Side-chain edits to a minibinder for tail completion protein gp17

The target was tail completion protein gp17 from an unclassified Sphingobium, possibly a single domain of it.

Target sequence: MIDTDFYIALSSAIGALKAYPNIAAKNANAPFVVYQRVSTQRSTTLDGPDGLAVASYRVDIYAKSLLEAQQIAYTACVELVSYKSDSIHYITIINEQDGSDVSGSPDLYRIILDIDASYSWL

Starting binder sequence: SIMAKFAQIFKNIIENYQERVEYLKELYKNNPGSYTKAEFEQDMADAYQLMLDMLEAAFREMSRQIKEALNQ

Folding the sequences together gives this model.
């Protein structure tokens, strides 16, 4: 399954940091990462599907400082763009943005990554 | 090292499972009448299966990285 394979790729890229599918644990300690597949696009030709797909992920990196979140994001991106496995052919970093909630007294900073994983589904 | 990295990944997979189990127990305890025993048992089984699937994927990837390193 692509979500399991993406988890392993992400965990490899961020080392010892905790990565959570969809929702972090209630008492998650920063820094941590949350990931979610937001879409899957399957390639189709005039002769039908070619067996290729792209899973698009939102990856939220939470840390106690903006610099720490940015450093984790940079390291993760460097490791992910060179990642390959039997299932994942290549990973593309689509976007990076600051998503920190600064209304009131912010507890955590957040960097949001949009990442595509190209893989074979057939 | 490859082994040190994957030891942490295995630990994280198990901890995510344990944290999910604690969340499900609290959800069942705090939502009588709206979260059924059948739903709870299915969610518990799904959490366990996800942990097993993730451990298998981690082991396959660790094995792949070790094999690649030995061929270099």
């Amino acid at each position: 399954m692509i979500d399991t394979d993406f988890y392993i790729a992400l965990s490899s890229a961020i080392g010892a940091l905790k990565a959570y599918p969809n929702i972090a644990a209630k008492n998650a300690n920063a820094p941590f990462v949350v990931y979610q597949r937001v879409s899957t696009q399957r390639s189709t030709t005039l002769d039908g599907p070619d067996g290729l797909a792209v899973a698009s992920y939102r990856v939220d990196i939470y840390a106690k400082s903006l610099l720490e979140a940015q450093q984790i994001a940079y390291t993760a991106c460097v490791e992910l763009v060179s990642y390959k496995s039997d299932s994942i052919h290549y990973i593309t970093i689509i976007n990076e943005q600051d998503g920190s909630d600064v209304s009131g007294s912010p507890d955590l900073y957040r960097i949001i990554l949009d990442i595509d994983a190209s893989y074979s589904w057939l | 090292s490859i082994m040190a990295k994957f030891a942490q990944i295995f630990k994280n997979i198990i901890e995510n499972y344990q944290e999910r189990v604690e969340y499900l127990k609290e959800l069942y305890k705090n939502n009588p009448g709206s979260y059924t025993k059948a739903e709870f048992e299915q969610d518990m089984a799904d959490a366990y299966q996800l942990m097993l699937d993730m451990l298998e994927a981690a082991f396959r990837e660790m094995s792949r990285q070790i094999k690649e390193a030995l061929n270099q």

Every structure and every change in binding described here was predicted by computation, and none was checked by measurement.

Round 1. Computed against the starting design, Phe6Met with Glu15Arg was negative for binding. On the binder's first helix, Glu15 had formed a salt bridge with target Lys18. Arg15 hydrogen-bonded to the backbone of target Ala16, but put a positive charge beside that lysine, a plausible cost. Phe6 had only grazed target Ser12, and Met6 made no lasting contact. The two effects could not be separated, and neither edit was kept.

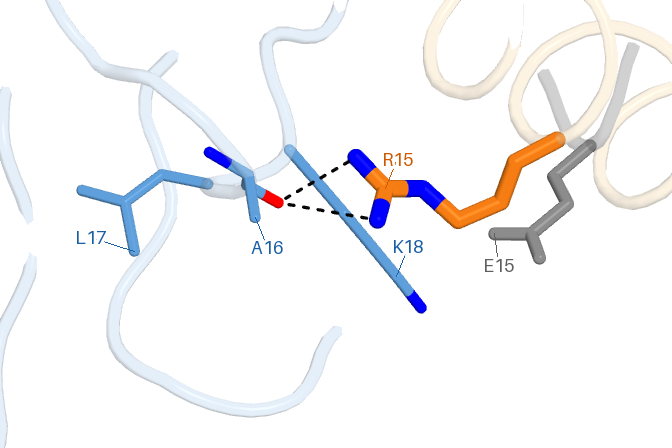
Glu15Arg near target Ala16, Leu17 and Lys18, with the old side chain in gray, the new one in orange and the target's residues in blue. Throughout, dashed lines are the polar contacts of just the one model drawn; a bond that most other predictions lack is treated as absent in the text.

Round 2. With Glu61Phe, on the second helix, predicted binding went down. Glu61 had packed against target Ile8 and Tyr83 and hydrogen-bonded to the tyrosine. The ring kept that packing and reached target Ser12, but could not supply the hydrogen bond, and binder Arg64 lost its own bond to the backbone of target Lys84. Added packing apparently did not repay these polar contacts, and Glu61 stayed.

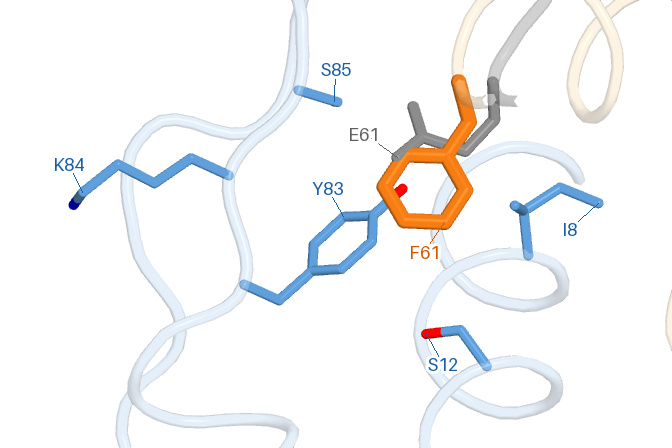
Glu61Phe with target Ile8, Ser12, Tyr83, Lys84 and Ser85.

Round 3. On this prediction, Ile9Ser with Arg64Lys would make binding much weaker. Binder Ile9 had rested on target Ser11, while Arg64 had bonded to the backbone of target Lys84 and lain against Ser85. Serine offers less packing surface and lysine fewer hydrogen-bond donors, but the complex could not be modelled with confidence, so neither explanation could be checked. Both edits were dropped.

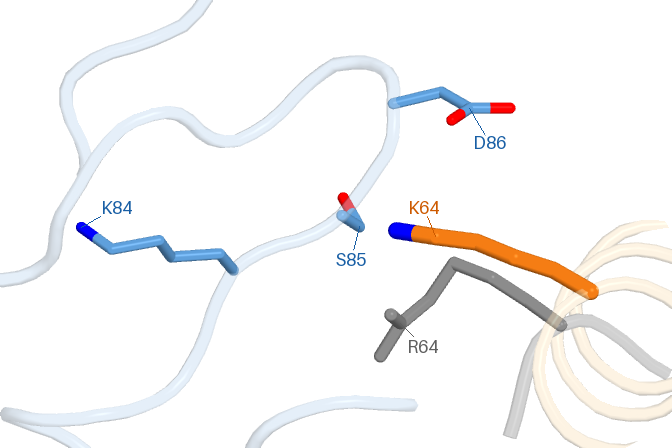
Arg64Lys beside target Lys84, Ser85 and Asp86.

Round 4. Ile9His and Arg64Trp came next, and predicted binding worsened sharply. These put rings in place of the aliphatic side chain on target Ser11 and the flexible, charged one along the target's Lys84 loop. Again no reliable placement of the binder emerged. Because the same two positions had changed together, it remained unclear which mattered more, and the starting design stood.

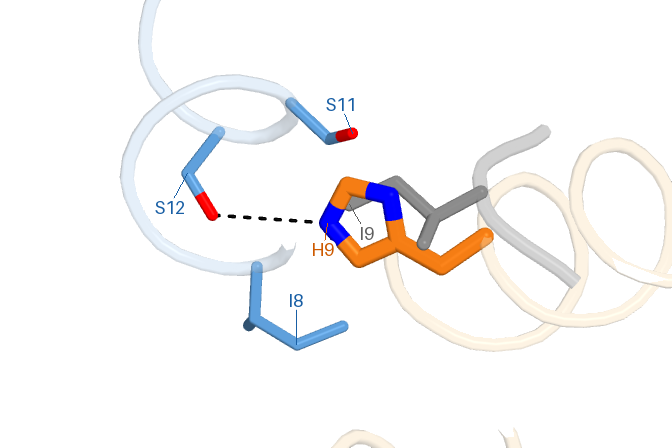
Ile9His near target Ile8, Ser11 and Ser12.

Round 5. Judged against the running best, Glu19Ala with Glu61Leu gave greatly diminished predicted binding. Binder Glu19 had formed a salt bridge with target Lys18, hydrogen-bonded to Tyr20 and touched Ala25. Neither new side chain could make polar bonds, so the pair probably removed anchors from both helices, including the bond to target Tyr83. The binder's position was too uncertain to assign new contacts, and the pair was discarded.

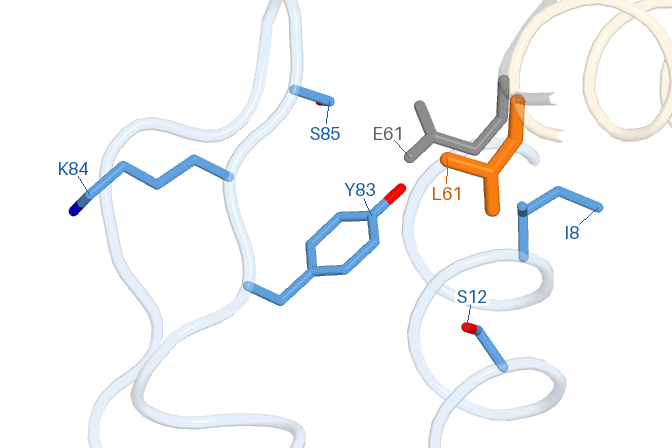
Glu61Leu with target Ile8, Ser12, Tyr83, Lys84 and Ser85.

Round 6. Ile9Met with Asn12Gln was computed to be strongly negative for binding. Met9 spread beyond target Ser11 onto Tyr7 and Ile8. Gln12 packed against target Lys18, as Asn12 had, and added a hydrogen bond to the backbone of target Ala16. The longer side chains thus touched more of the target, and the contacts did not explain the decline. Neither was retained.

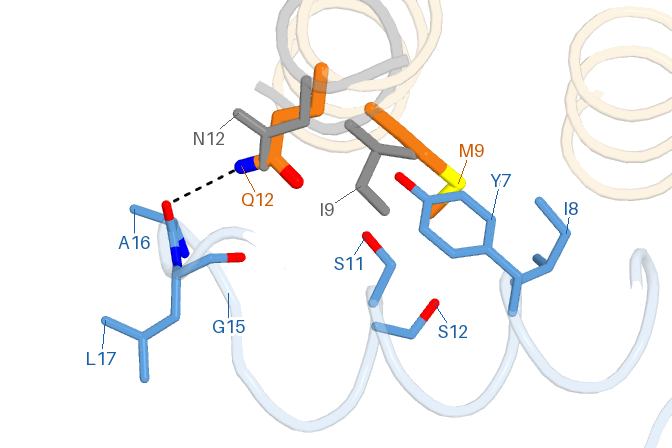
Asn12Gln and Ile9Met among target Tyr7, Ile8, Ser11, Ser12, Ala16 and Leu17.

Round 7. Predicted binding went up with Met54Leu. From the second helix, Met54 had packed against target Tyr7, and Leu54 covered both Tyr7 and Thr4, a turn apart on the same target helix. Leucine's branched end may have fitted this surface better, with less flexibility to give up than methionine. This design became the running best.

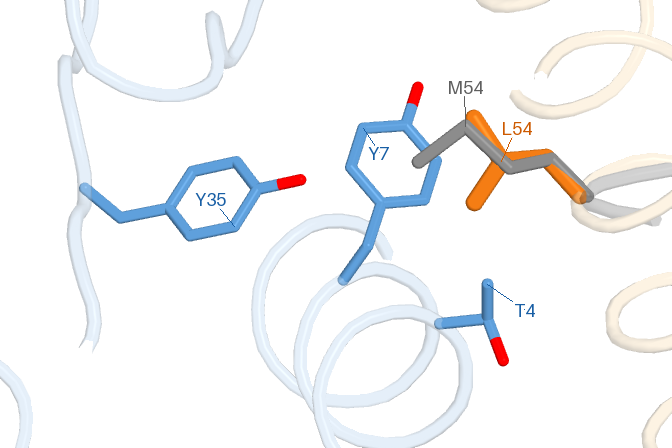
Met54Leu with target Thr4, Tyr7 and Tyr35.

Round 8. Leu54Val, according to the prediction, would make binding weaker. Valine still touched target Thr4 and Tyr7, but contacts shifted elsewhere: binder Lys5 and Gln65 gained hydrogen bonds to target Ser12, while binder Asn16 and Glu19 lost their contacts with Tyr20. The shorter side chain may have made the binder settle differently, and valine is also less suited to a helix. Leu54 was kept.

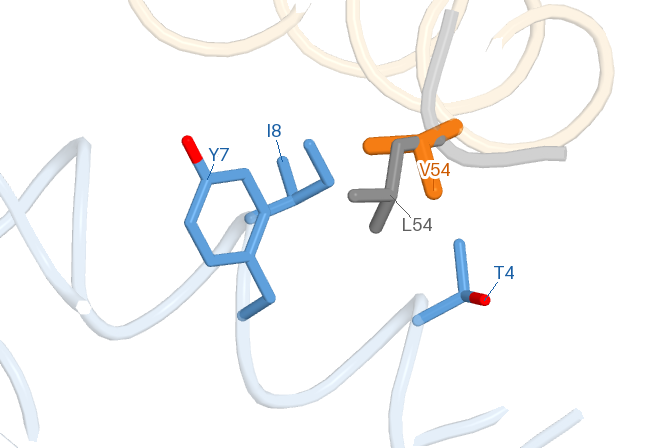
Leu54Val against target Thr4, Tyr7 and Ile8.

Round 9. The edit here was Asn16Trp, and modelled binding worsened. Binder Asn16 had hydrogen-bonded to the backbone of target Ala19 and packed against Tyr20. Tryptophan gave up both for contact with target Pro21, and binder Glu19 lost its hydrogen bond to Tyr20. The large ring seemed a poor fit against this strand, and it was not carried forward.

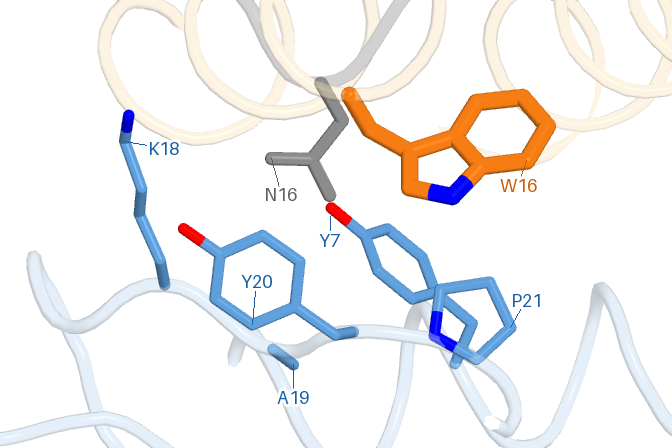
Asn16Trp with target Tyr7, Lys18, Ala19, Tyr20 and Pro21.

Round 10. Relative to the running best, Asn16Ile with Leu52Glu conferred improved predicted binding. Ile16 also forfeited the backbone bond, but packed against target Lys18 and Tyr20, and binder Glu19 gained packing on Tyr20. A compact hydrophobic group plausibly suited the lysine's carbon chain and the tyrosine ring. Binder position 52 had no consistent target contact before or after, though an indirect contribution could not be excluded. Both edits entered the running best.

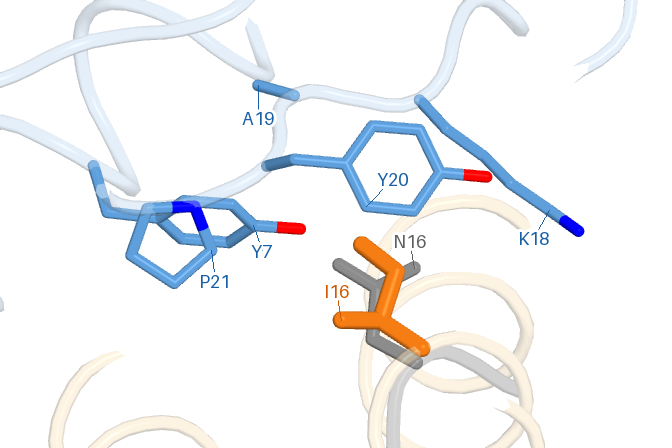
Asn16Ile with target Tyr7, Lys18, Ala19, Tyr20 and Pro21.

Round 11. In the computed comparison, Glu19Tyr with Asp53Asn was heavily negative for binding. Tyr19 still touched target Ala25 and bonded to the backbone of Lys26, but lost the glutamate's salt bridge to Lys18 and its contacts with Tyr20. Binder position 53 only brushed target Thr4 in either form, although the salt bridge from binder Arg60 to target Asp5 disappeared. The loss at position 19 looked the likelier cause, but was not isolated. Both edits were set aside.

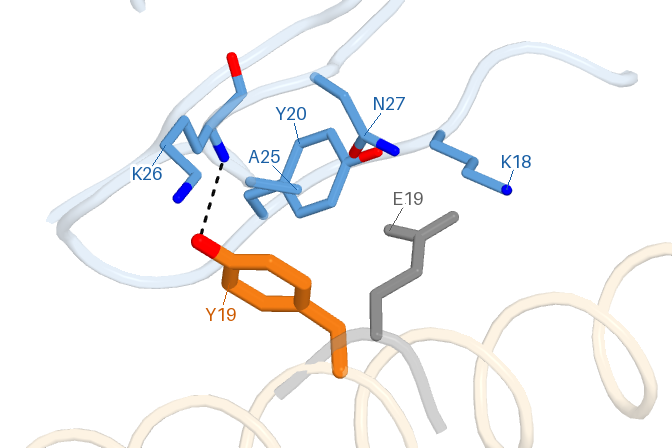
Glu19Tyr near target Lys18, Tyr20, Ala25, Lys26 and Asn27.

Round 12. With Leu50Ile and Leu54Gln, predicted binding stayed about where it was. Binder position 50 lost a faint contact with target Pro21, and Gln54 kept target Tyr7 but not Thr4. The binder's Arg60 salt bridge to target Asp5 and its Glu61 hydrogen bond to Tyr83 also vanished. The contacts did not explain why this cost so little, but a polar residue at 54 was evidently tolerable in this pairing. The running best was unchanged.

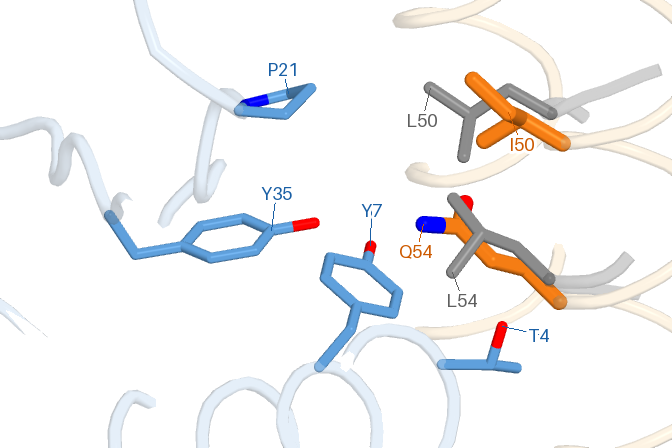
Leu54Gln and Leu50Ile with target Thr4, Tyr7, Pro21 and Tyr35.

Round 13. The prediction was that Glu61Gln with Gln65Glu would make binding stronger. Gln61 preserved the packing on target Ile8 and the hydrogen bond to Tyr83, and added packing on Tyr83 and Ser85 and a bond to the Lys84 backbone. An amide can donate hydrogen bonds as well as accept them, which probably suited this loop. Binder Arg64 gained a salt bridge to target Asp86, while Glu65 only skimmed Tyr83, where Gln65 had made no regular contact. Neither edit was tested alone, and both were carried forward.

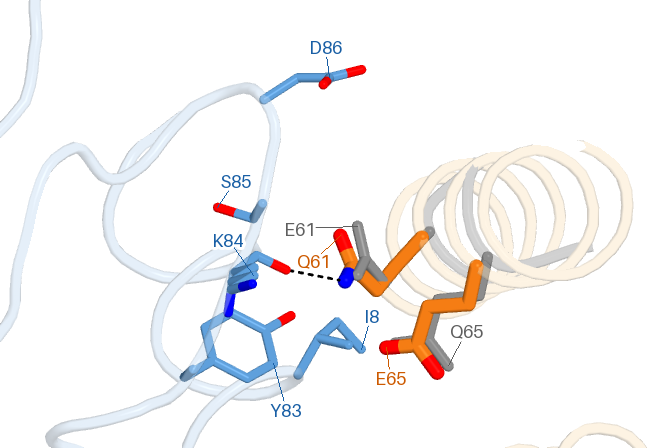
Glu61Gln and Gln65Glu beside target Ile8, Tyr83, Lys84, Ser85 and Asp86.

Round 14. For Asn12Gly and Ala58Leu together, the computed consequence was that binding worsened. In the running best, binder Asn12 bonded to the backbone of target Ala16 and Leu17 and packed against Lys18. Glycine, which tends to destabilize helices, retained none of this and scarcely reached target Tyr7. Leu58 made fuller contact with target Ile8 than alanine had, but binder Arg64 lost its bond to the Lys84 backbone. Either edit could have been responsible, and neither was kept.

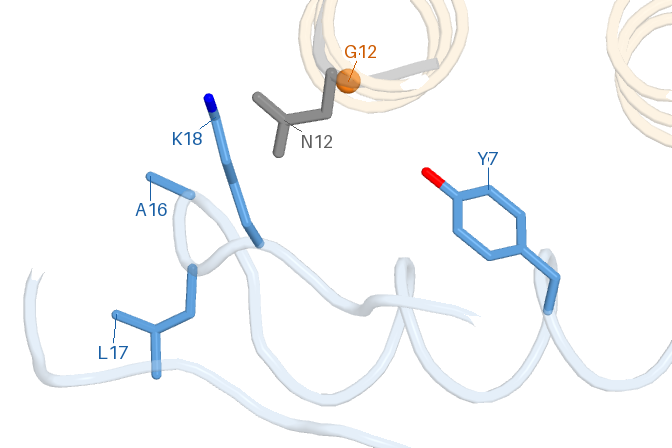
Asn12Gly near target Tyr7, Ala16, Leu17 and Lys18.

Round 15. Set against the running best, Glu15Gln with Ala58Ile greatly diminished predicted binding. Gln15 still packed against target Lys18, but replaced the salt bridge with a neutral hydrogen bond. Ile58 packed against target Ile8, and binder Arg64 again lost its bond to the Lys84 backbone. That repeat suggested that bulk at 58 displaced the second helix, perhaps compounding the loss of charge. Glu15 and Ala58 stayed.

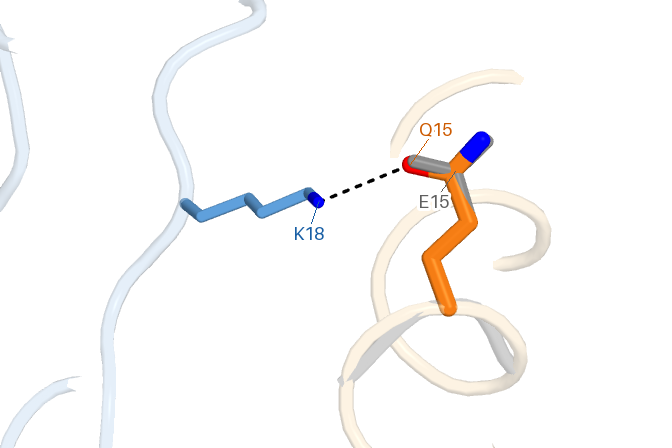
Glu15Gln beside target Lys18.

Round 16. Asn12Trp was computed to be negative for binding. Tryptophan kept the bond to the backbone of target Leu17 and packed against Leu17 and Lys18, but lost the bond to Ala16. Binder Gln8 also lost its packing on target Ala16, and Glu19 its packing on Tyr20. The small amide seemed better matched to this loop's backbone, and Asn12 was retained.

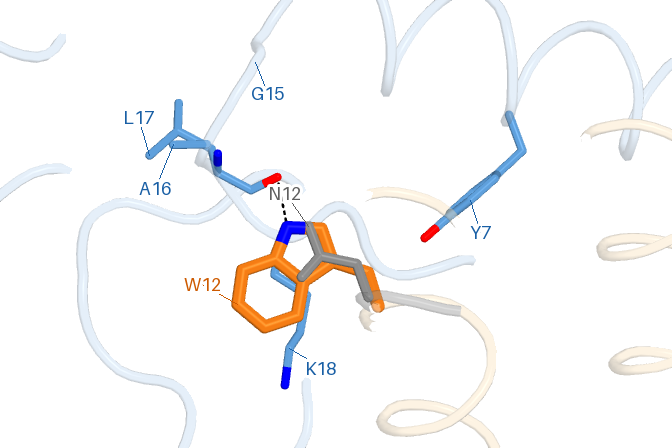
Asn12Trp with target Tyr7, Gly15, Ala16, Leu17 and Lys18.

The best design overall came from round 13 and carried Asn16Ile, Leu52Glu, Met54Leu, Glu61Gln and Gln65Glu. It was predicted to bind far better than the starting design, with a confidently modelled interface.

Final binder sequence: SIMAKFAQIFKNIIEIYQERVEYLKELYKNNPGSYTKAEFEQDMADAYQLMEDLLEAAFRQMSREIKEALNQ

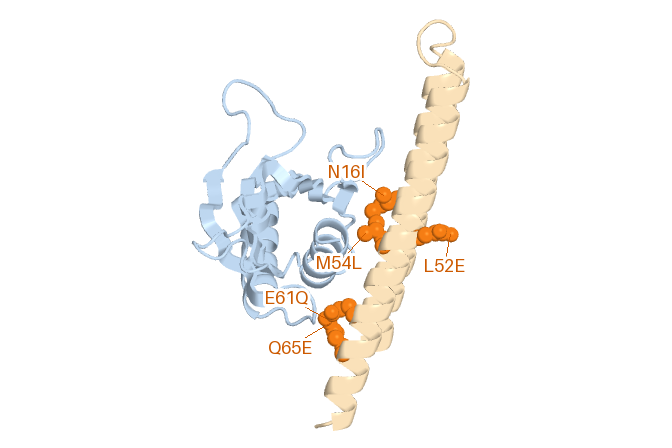
The whole final complex, with the target in pale blue, the binder in pale orange and the side chains that differ from the start as orange spheres.

On the binder's first helix, the predictions favored surrounding target Lys18 and Tyr20 with acidic residues at 15 and 19, a compact hydrophobic residue at 16, and asparagine at 12 to bond with the neighboring backbone. They also favored leaving binder Ile9 against target Ser11, while binder Ile13, which packed against target Tyr7, was never varied. On the second helix, they favored leucine at 54 over target Thr4 and Tyr7, a small residue at 58, glutamine at 61 for target Tyr83 and the Lys84 backbone, and arginine at 64 reaching target Asp86.

The predictions disfavored aromatic rings at binder positions 12, 16 and 61, valine at 54, and removing or reversing the negative charges near target Lys18. The evidence at 12, 16, 54 and 61 included single edits, whereas the preferences at 9, 15, 19, 58 and 64, and the gains with Ile16 and Gln61, rested on paired ones. Overall, the models favored modestly sized side chains that preserved the polar contacts on both helices, and extra contact area alone was no guide to stronger predicted binding.